The binder in this story covered a patch of strands, loops and a short stretch of helix, where exposed hydrophobic side chains lay among charged ones, most of them acidic. That surface belonged to an integron-associated effector binding protein domain-containing protein from Mycobacteriales.

The target sequence: MPLAGREVTARDLDLVNFTWDRYLSREKTVPRAAAYIGQNDHAVAVLGYEVDGLDDVDDGDVLTRIPAGRYAKFVVSDKPYDLLRTAWAQVIKAENAGTITRSHTAELERYTGPTSVEVYVSLD

The starting design, a minibinder of 64 residues: PKKVESIEDAAEIARELKELLKASSAEAYPTKKGYWIIDLTDKKGKTYRVLVDKNGYEIYISRR

Co-folded model of the target and the binder:
């Protein structure tokens, strides 16, 4: 899944929040998405939007791709707030219960609506 | 991800990325470090660089 947007260090939540604030001020009409890629010292996030090809990439944005493979999908809908926290809580619960075994190589957050989000996590 | 051990393997990935990303061109290059470079060009001539390791994992490099 190709995405474009702004690259940030995934572990710095203040920087992630700041980057989202700047992104939202651009008022893009396509749904936003975030890709988190890497499992070593250099895990990075691209905060932006899905693209159909290179021509959809806005000037100044970077490109990335969620690799092909097996993913577990977690959906939260009809919630006015705490969407992402709720979705990630489901991921953690499933992992702790042994229902999934994550590879930790890639994650995708898709903001499917103002009260809905999908989270994908890579599996072994 | 699949093993990338030859220029033929890298060329196949370049072809796949060109099609997936609707690029105008894609070129694959070997490196001395055992990974591959794929440069993708859009209709406007802007280039995007992808590093591909021997296991097929992709790293996208920002271009200005």
């Amino acid at each position: 899944m190709p995405l474009a947007g702004r690259e940030v260090t995934a572990r710095d939540l203040d920087l992630v929040n700041f980057t989202w604030d700047r992104y939202l001020s651009r008022e893009k009409t396509v749904p936003r998405a975030a890709a988190y890629i890497g499992q070593n010292d250099h895990a990075v996030a691209v905060l932006g939007y899905e693209v159909d090809g290179l021509d959809d990439v806005d000037d100044g944005d970077v490109l990335t791709r969620i690799p092909a493979g097996r993913y577990a999908k977690f959906v939260v809908s009809d919630k006015p707030y705490d969407l992402l926290r709720t979705a990630w809580a489901q991921v953690i619960k499933a992992e702790n219960a042994g229902t999934i075994t994550r590879s930790h190589t890639a994650e995708l957050e898709r903001y499917t609506g103002p009260t809905s989000v999908e989270v994908y996590v890579s599996l072994d | 991800p699949k093993k990338v051990e030859s220029i033929e393997d890298a060329a196949e990935i370049a072809r796949e990325l060109k099609e997936l990303l609707k690029a105008s061109s894609a070129e694959a290059y070997p490196t001395k470090k055992g990974y591959w470079i794929i440069d993708l060009t859009d209709k406007k001539g802007k280039t995007y660089r992808v590093l591909v390791d021997k296991n097929g994992y992709e790293i996208y490099i920002s271009r200005r």

Every structure and every verdict on binding here came from prediction, not from measurement.

At the outset, the binder's Leu21 and Tyr48 rested against the target's Leu54 and Leu63, and its Tyr60 lay along the target's Leu63, Thr64 and Arg65. The binder's Lys43 and Glu58 formed salt bridges with the target's Asp55 and Arg65, respectively. Each candidate changed the best design so far and was compared with it.

## Candidate 1

The first candidate combined Ala23→Val in a binder loop with Tyr48→Phe in the third strand, and it ranked far lower. Ala23 had only grazed the target's Leu54, whereas Tyr48 had leaned on both Leu54 and Leu63. The variant could not be placed reliably, and either the added bulk or the missing hydroxyl might have been responsible.

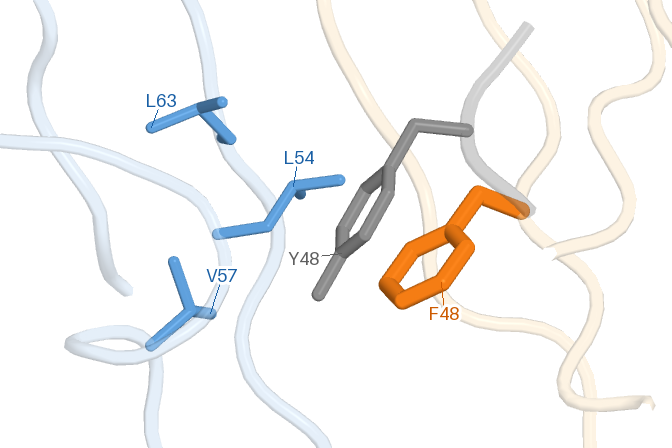
Tyr48→Phe beside the target's Leu54, Val57 and Leu63, with the old side chain in gray, the new one in orange and target residues in blue. The close-ups each come from a single predicted structure, whose polar contacts are dashed; only those that persist from model to model count as bonds in the text.

## Candidate 2

Pro1→Val, at the binder's N terminus, left the ranking essentially unchanged. Proline had brushed the target's Ala68, and valine found no lasting partner, so this position seemed to contribute little. The starting design stayed in place.

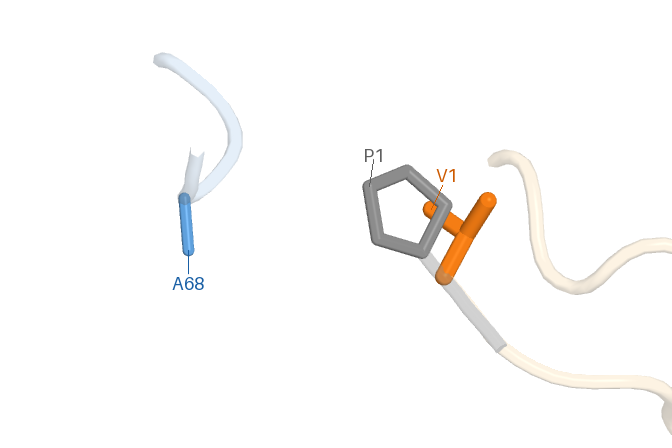
Pro1→Val near the target's Ala68.

## Candidate 3

With Tyr60→Thr, the modelled interaction got weaker. This binder loop had laid its aromatic ring along the target's Leu63, Thr64 and Arg65, and without the ring no dependable binding mode emerged. A small, polar threonine probably offered too little nonpolar surface in its place.

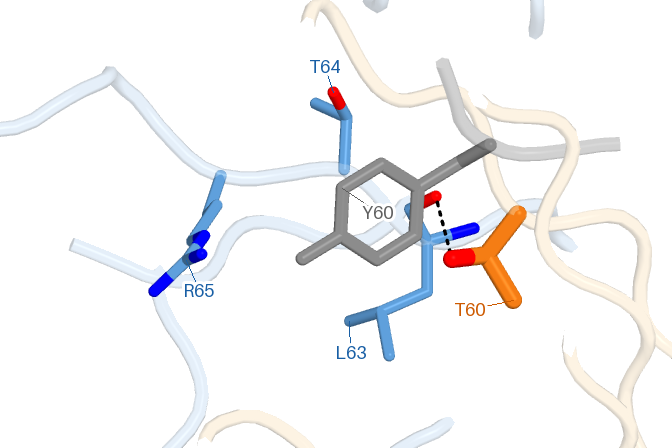
Tyr60→Thr with the target's Leu63, Thr64 and Arg65.

## Candidate 4

Leu40→Ala and Thr41→Gln came together in the binder's second strand, and the modelled interface deteriorated sharply. Both original residues had only skimmed the target's Leu54, which hardly explained why the complex became so uncertain. The damage may have been to the binder's own fold.

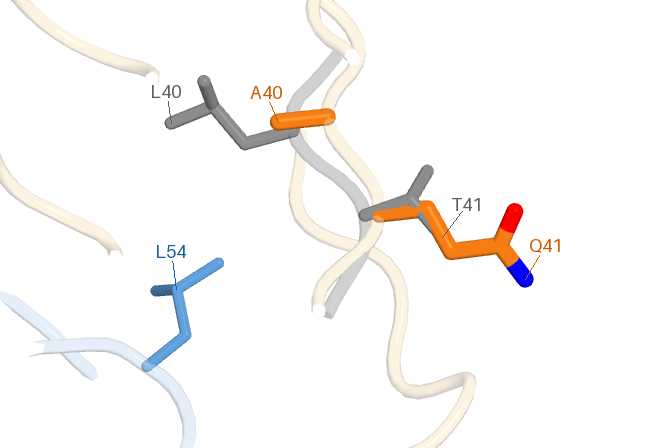
Leu40→Ala and Thr41→Gln near the target's Leu54, with the variant laid onto the earlier design's pose.

## Candidate 5

A candidate carrying Lys46→Asn, Glu58→Gln and Tyr60→Ile ranked much lower. The binder's Lys46 had sat lightly against the target's Asp59, Gly60 and Asp61. Glutamine at 58 lacked the charge that had paired with the target's Arg65, and the ring beside that arginine disappeared too. With no trustworthy structure, the blame could not be divided.

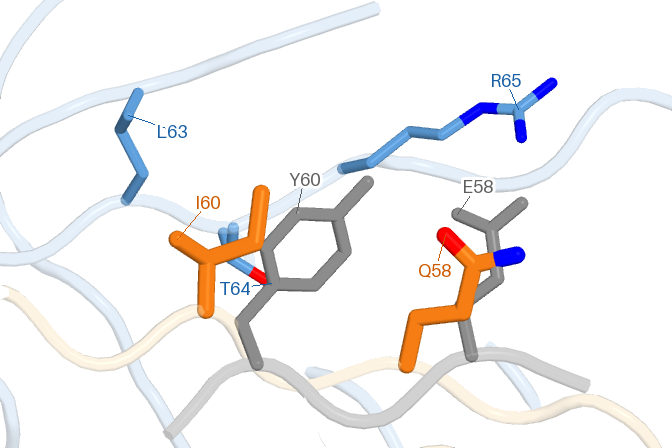
Tyr60→Ile and Glu58→Gln with the target's Leu63, Thr64 and Arg65.

## Candidate 6

Next came Leu21→Gly, Lys22→Leu and Tyr60→His, and the modelled interaction got far weaker. Leu21, on the binder's first helix, had nestled among the target's Pro2, Leu54 and Leu63 and shared a backbone hydrogen bond with Leu54. Lys22 had been marginal, near the target's Asp52 and Gly53. Stripping away the leucine side chain was a plausible cause, but Tyr60's contacts were also at stake, and the prediction settled on no clear arrangement.

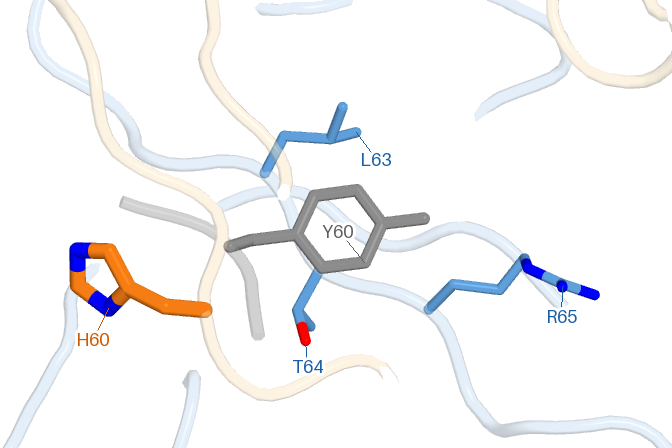
Tyr60→His by the target's Leu63, Thr64 and Arg65, with the variant laid onto the earlier design's pose.

## Candidate 7

On its own, Leu17→Val ranked far lower. This helix residue of the binder had made only glancing contact with the target's Arg65, too little to explain why the variant had no reliable position. Valine is shorter and less suited to helices, so it may have disturbed the helix that presented Leu21.

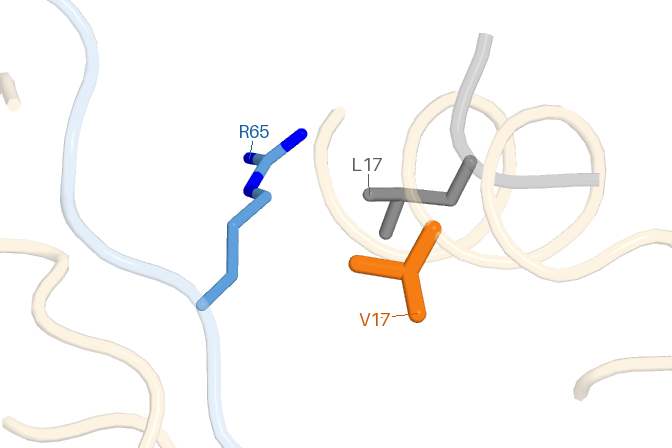
Leu17→Val near the target's Arg65.

## Candidate 8

When Lys22→Leu was paired with Leu40→Ala, the modelled interface deteriorated badly. The lysine had been at the fringe of the target's Asp52 and Gly53, the leucine at the fringe of its Leu54, and those faint contacts did not account for the uncertain complex. Each change had now appeared in two heavy losses, though never alone.

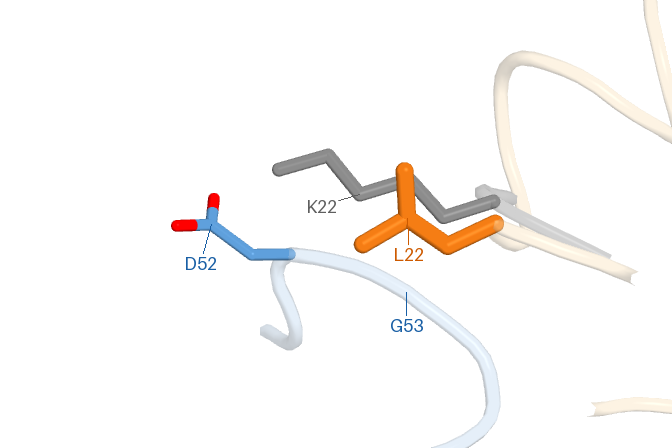
Lys22→Leu near the target's Asp52 and Gly53, with the variant laid onto the earlier design's pose.

## Candidate 9

Leu21→Phe with Glu58→Val made the modelled interaction much weaker. A rigid ring may have fitted poorly among the target's Pro2, Leu54 and Leu63, and valine could not keep the salt bridge to its Arg65. No credible structure was available to separate those explanations, and the starting design still led.

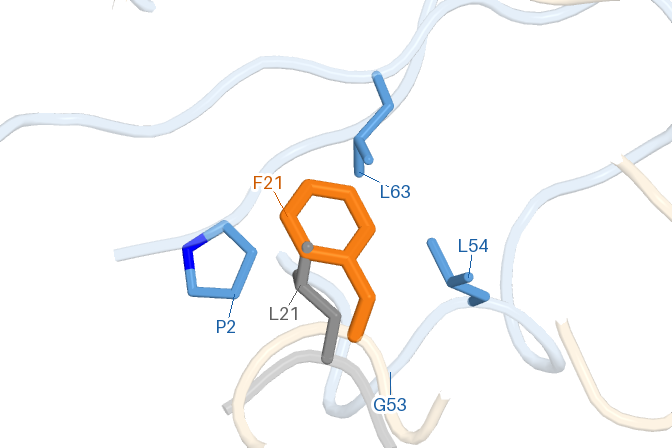
Leu21→Phe among the target's Pro2, Gly53, Leu54 and Leu63, with the variant laid onto the earlier design's pose.

## Candidate 10

Tyr48→Trp arrived together with Tyr60→Ile, and the modelled interface improved. The larger ring at 48 kept the target's Leu54 and exchanged Leu63 for Val57. Isoleucine at 60 left tyrosine's partners and settled against the target's Glu7, Val44 and Val62, where the valines plausibly suited a branched hydrocarbon.

Along the binder's helix, Glu16 gained a salt bridge with the target's Arg65, Leu17 closed against that arginine, and Leu20 reached the target's Pro2. Neither change could be credited alone, but Tyr60→Ile had fared very differently in candidate 5, so its company mattered. Both were carried forward.

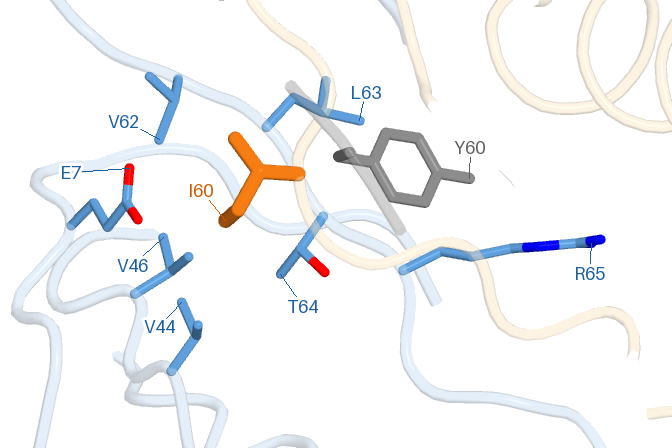
Tyr60→Ile with the target's Glu7, Val44, Val46, Val62, Leu63, Thr64 and Arg65.

## Candidate 11

Leu21→Met and Arg63→Lys, both chemically conservative, ranked far lower. The binder's Leu21 had still occupied its hydrophobic site, and Arg63, in its fourth strand, had formed a salt bridge with the target's Asp59. Flexible methionine may have filled the site less snugly, or lysine may have paired less well, but the complex was too uncertain to tell.

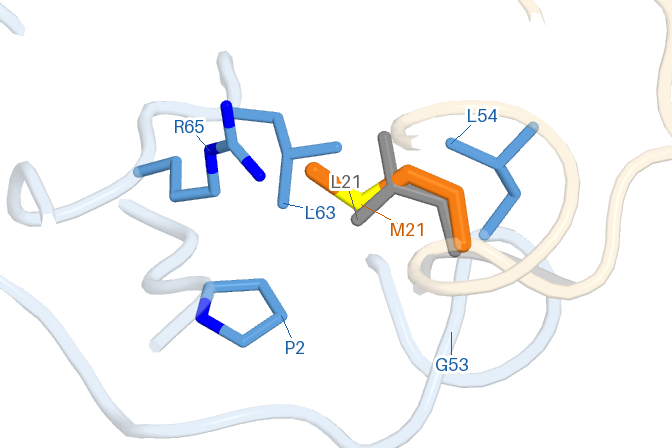
Leu21→Met among the target's Pro2, Gly53, Leu54, Leu63 and Arg65.

## Candidate 12

With Ser62→Arg alone, the modelled interaction got stronger. Serine, in the binder's fourth strand, had scarcely reached the target's Val62. The long, positively charged arginine formed a salt bridge with the target's Glu7, the likely source of the gain. This became the best design so far.

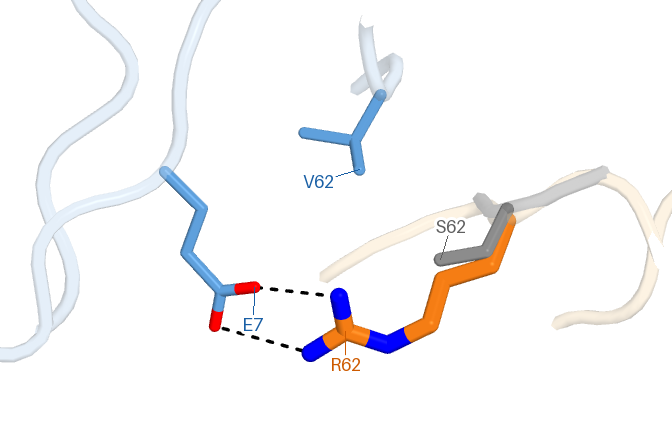
Ser62→Arg with the target's Glu7 and Val62.

## Candidate 13

The loop changes Lys44→Tyr and Ile60→His ranked lower. Lysine had had no stable partner, and tyrosine merely brushed the target's Asp55. Histidine hydrogen-bonded to the target's Glu7 but gave up Val44 and Val62, while the binder's Ile59 lost its backbone hydrogen bond to the target's Thr64. The binder's Lys43 gained a salt bridge with the target's Asp55, and its Arg62 met the target's Val62, but these apparently did not repay the losses.

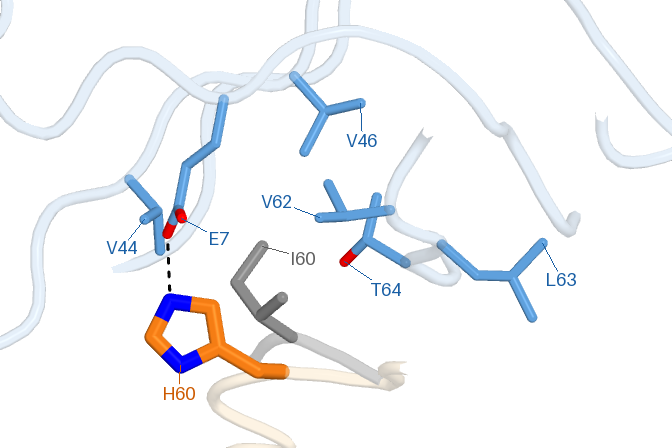
Ile60→His with the target's Glu7, Val44, Val46, Val62, Leu63 and Thr64.

## Candidate 14

After Trp48→Tyr and Ile60→Leu, the modelled interface deteriorated severely. Tryptophan had covered the target's Leu54 and Val57, and isoleucine its Glu7, Val44 and Val62. The variant found no convincing placement. Since leucine is about as hydrophobic as isoleucine, the result suggested that ring size at 48, branching at 60, or both mattered.

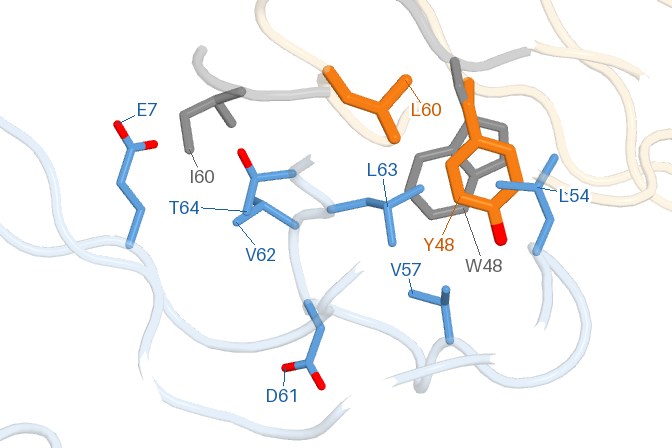
Ile60→Leu and Trp48→Tyr with the target's Glu7, Leu54, Val57, Asp61, Val62, Leu63 and Thr64.

## Candidate 15

Asp42→Ser and Val50→Ala, in the binder's second and third strands, ranked higher. Aspartate had held a negative charge close to the target's Asp55. Serine removed that clash of charges, hydrogen-bonded to Asp55 and stayed against the target's Leu54. The backbone of the binder's Lys43 and Lys44 also gained hydrogen bonds to Asp55, with Lys44 replacing Lys43 in close packing there.

Salt bridges from the binder's Lys22 and Arg63 to the target's Asp52 and Asp59 were lost. Position 50 had no steady contact before or after, making serine the likelier contributor, though it was not tested alone. Both changes were kept.

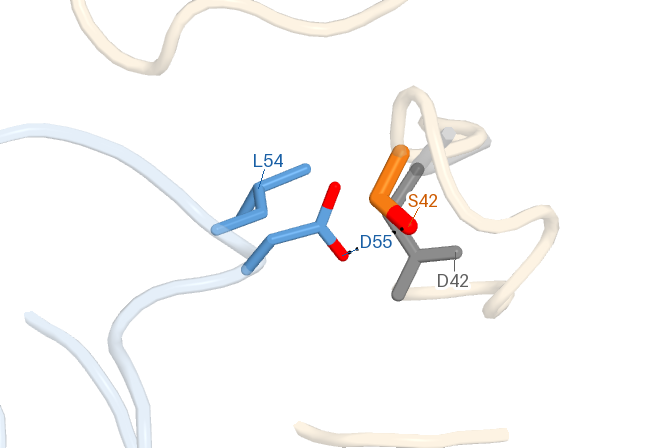
Asp42→Ser with the target's Leu54 and Asp55.

## Candidate 16

Leu20→Val with Ile61→Trp ranked about level with the best design so far. Valine, in the binder's helix, kept the target's Pro2 but lost Arg65. Tryptophan, in the fourth strand, only grazed the target's Val62, giving up isoleucine's packing and backbone hydrogen bond with the target's Leu63.

Elsewhere, the binder's Leu21, Ile59 and Ile60 lost contacts, while its Pro1, Trp48 and Tyr57 gained the target's Pro67, Leu63 and Gly38, respectively. The trades seemed to cancel, and neither change was kept.

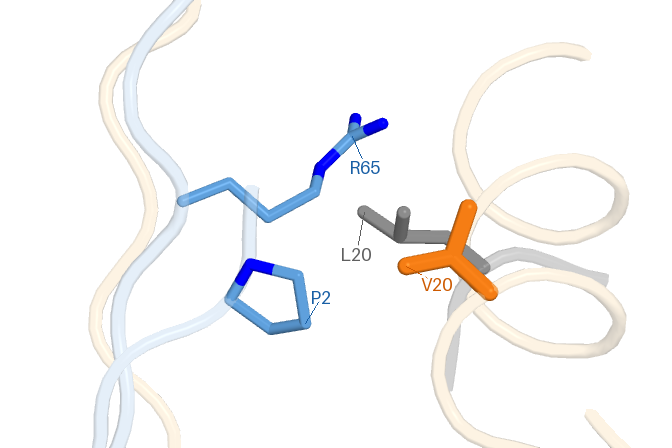
Leu20→Val with the target's Pro2 and Arg65.

## Candidate 17

Under Lys46→Gln and Arg62→Lys, the modelled interaction got weaker. Lys46, in the binder's third strand, had by now formed a salt bridge with the target's Asp59, and neutral glutamine made no lasting contact. Lysine at 62 kept the bridge to the target's Glu7 and also lay against its Val62. That pointed tentatively to position 46, even though the binder's Arg63 resumed pairing with Asp59.

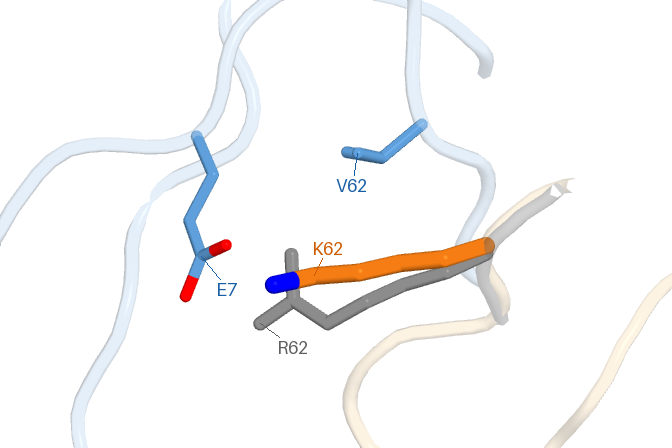
Arg62→Lys with the target's Glu7 and Val62.

## Candidate 18

Leu20→Gln, Ile59→Glu and Arg62→His were made together, and the modelled interface improved. Glutamine stayed against the target's Pro2 and replaced leucine's packing on Arg65 with a hydrogen bond, fitting for a spot with both nonpolar and charged neighbors. Histidine traded the salt bridge with the target's Glu7 for a hydrogen bond and rested on its Val62.

The binder's loop lost the backbone hydrogen bond from position 59 to the target's Thr64, with glutamate finding no regular partner, while its Lys22 settled against the target's Gly53. No single change could claim the gain, and all three were kept.

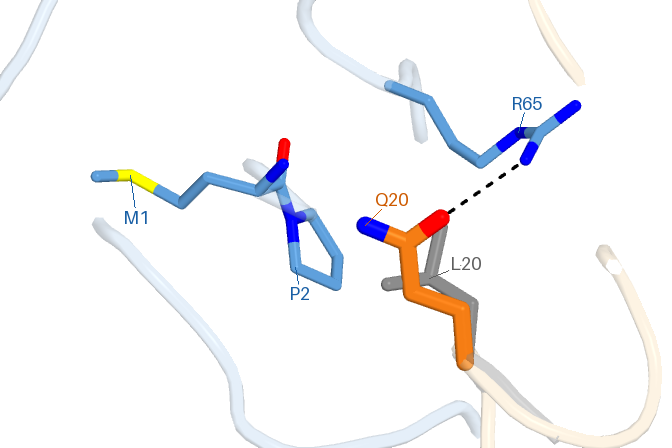
Leu20→Gln with the target's Met1, Pro2 and Arg65.

## The resulting design

Candidate 18 was the best overall. It ranked far higher than the start, with a confidently predicted interface, and carried Leu20→Gln, Asp42→Ser, Tyr48→Trp, Val50→Ala, Ile59→Glu, Tyr60→Ile and Ser62→His.

Its sequence: PKKVESIEDAAEIARELKEQLKASSAEAYPTKKGYWIIDLTSKKGKTWRALVDKNGYEEIIHRR

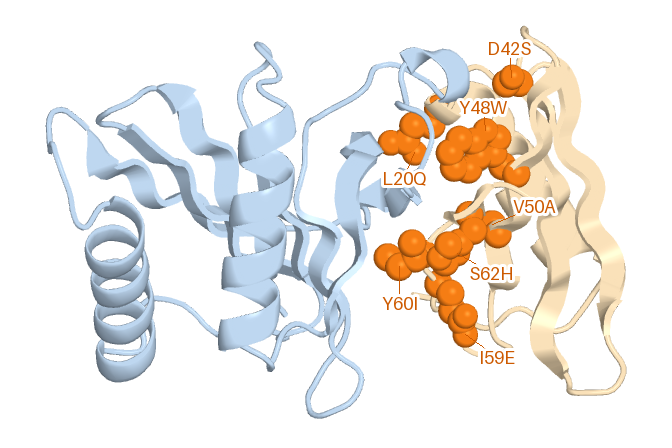
The whole final complex, with the target in pale blue, the binder in pale orange and side chains that differ from the start as orange spheres.

## What this target wanted

The predictions favored closely fitted hydrophobic side chains at the center. The binder's Leu21 sat among the target's Pro2, Leu54 and Leu63, its Trp48 covered Leu54 and Val57, and its Ile60 met Val44 and Val62. The binder's Leu21 and Ile61 also made backbone hydrogen bonds to the target's Leu54 and Leu63.

Around that center, they favored complementary polar groups: a small neutral hydrogen-bond donor at binder position 42 for the target's Asp55, a positive charge at 46 for its Asp59, and a side chain at 62 able to reach and bond with its Glu7, charged or not. The target's Arg65 was met by the binder's Leu17, Gln20 and Glu58.

The predictions argued against an acid beside the target's Asp55, a polar residue at binder position 60, and valine in place of Leu17. Candidates that replaced the binder's Leu21, Leu40 or Glu58 also ranked far lower, although those changes were never tested alone.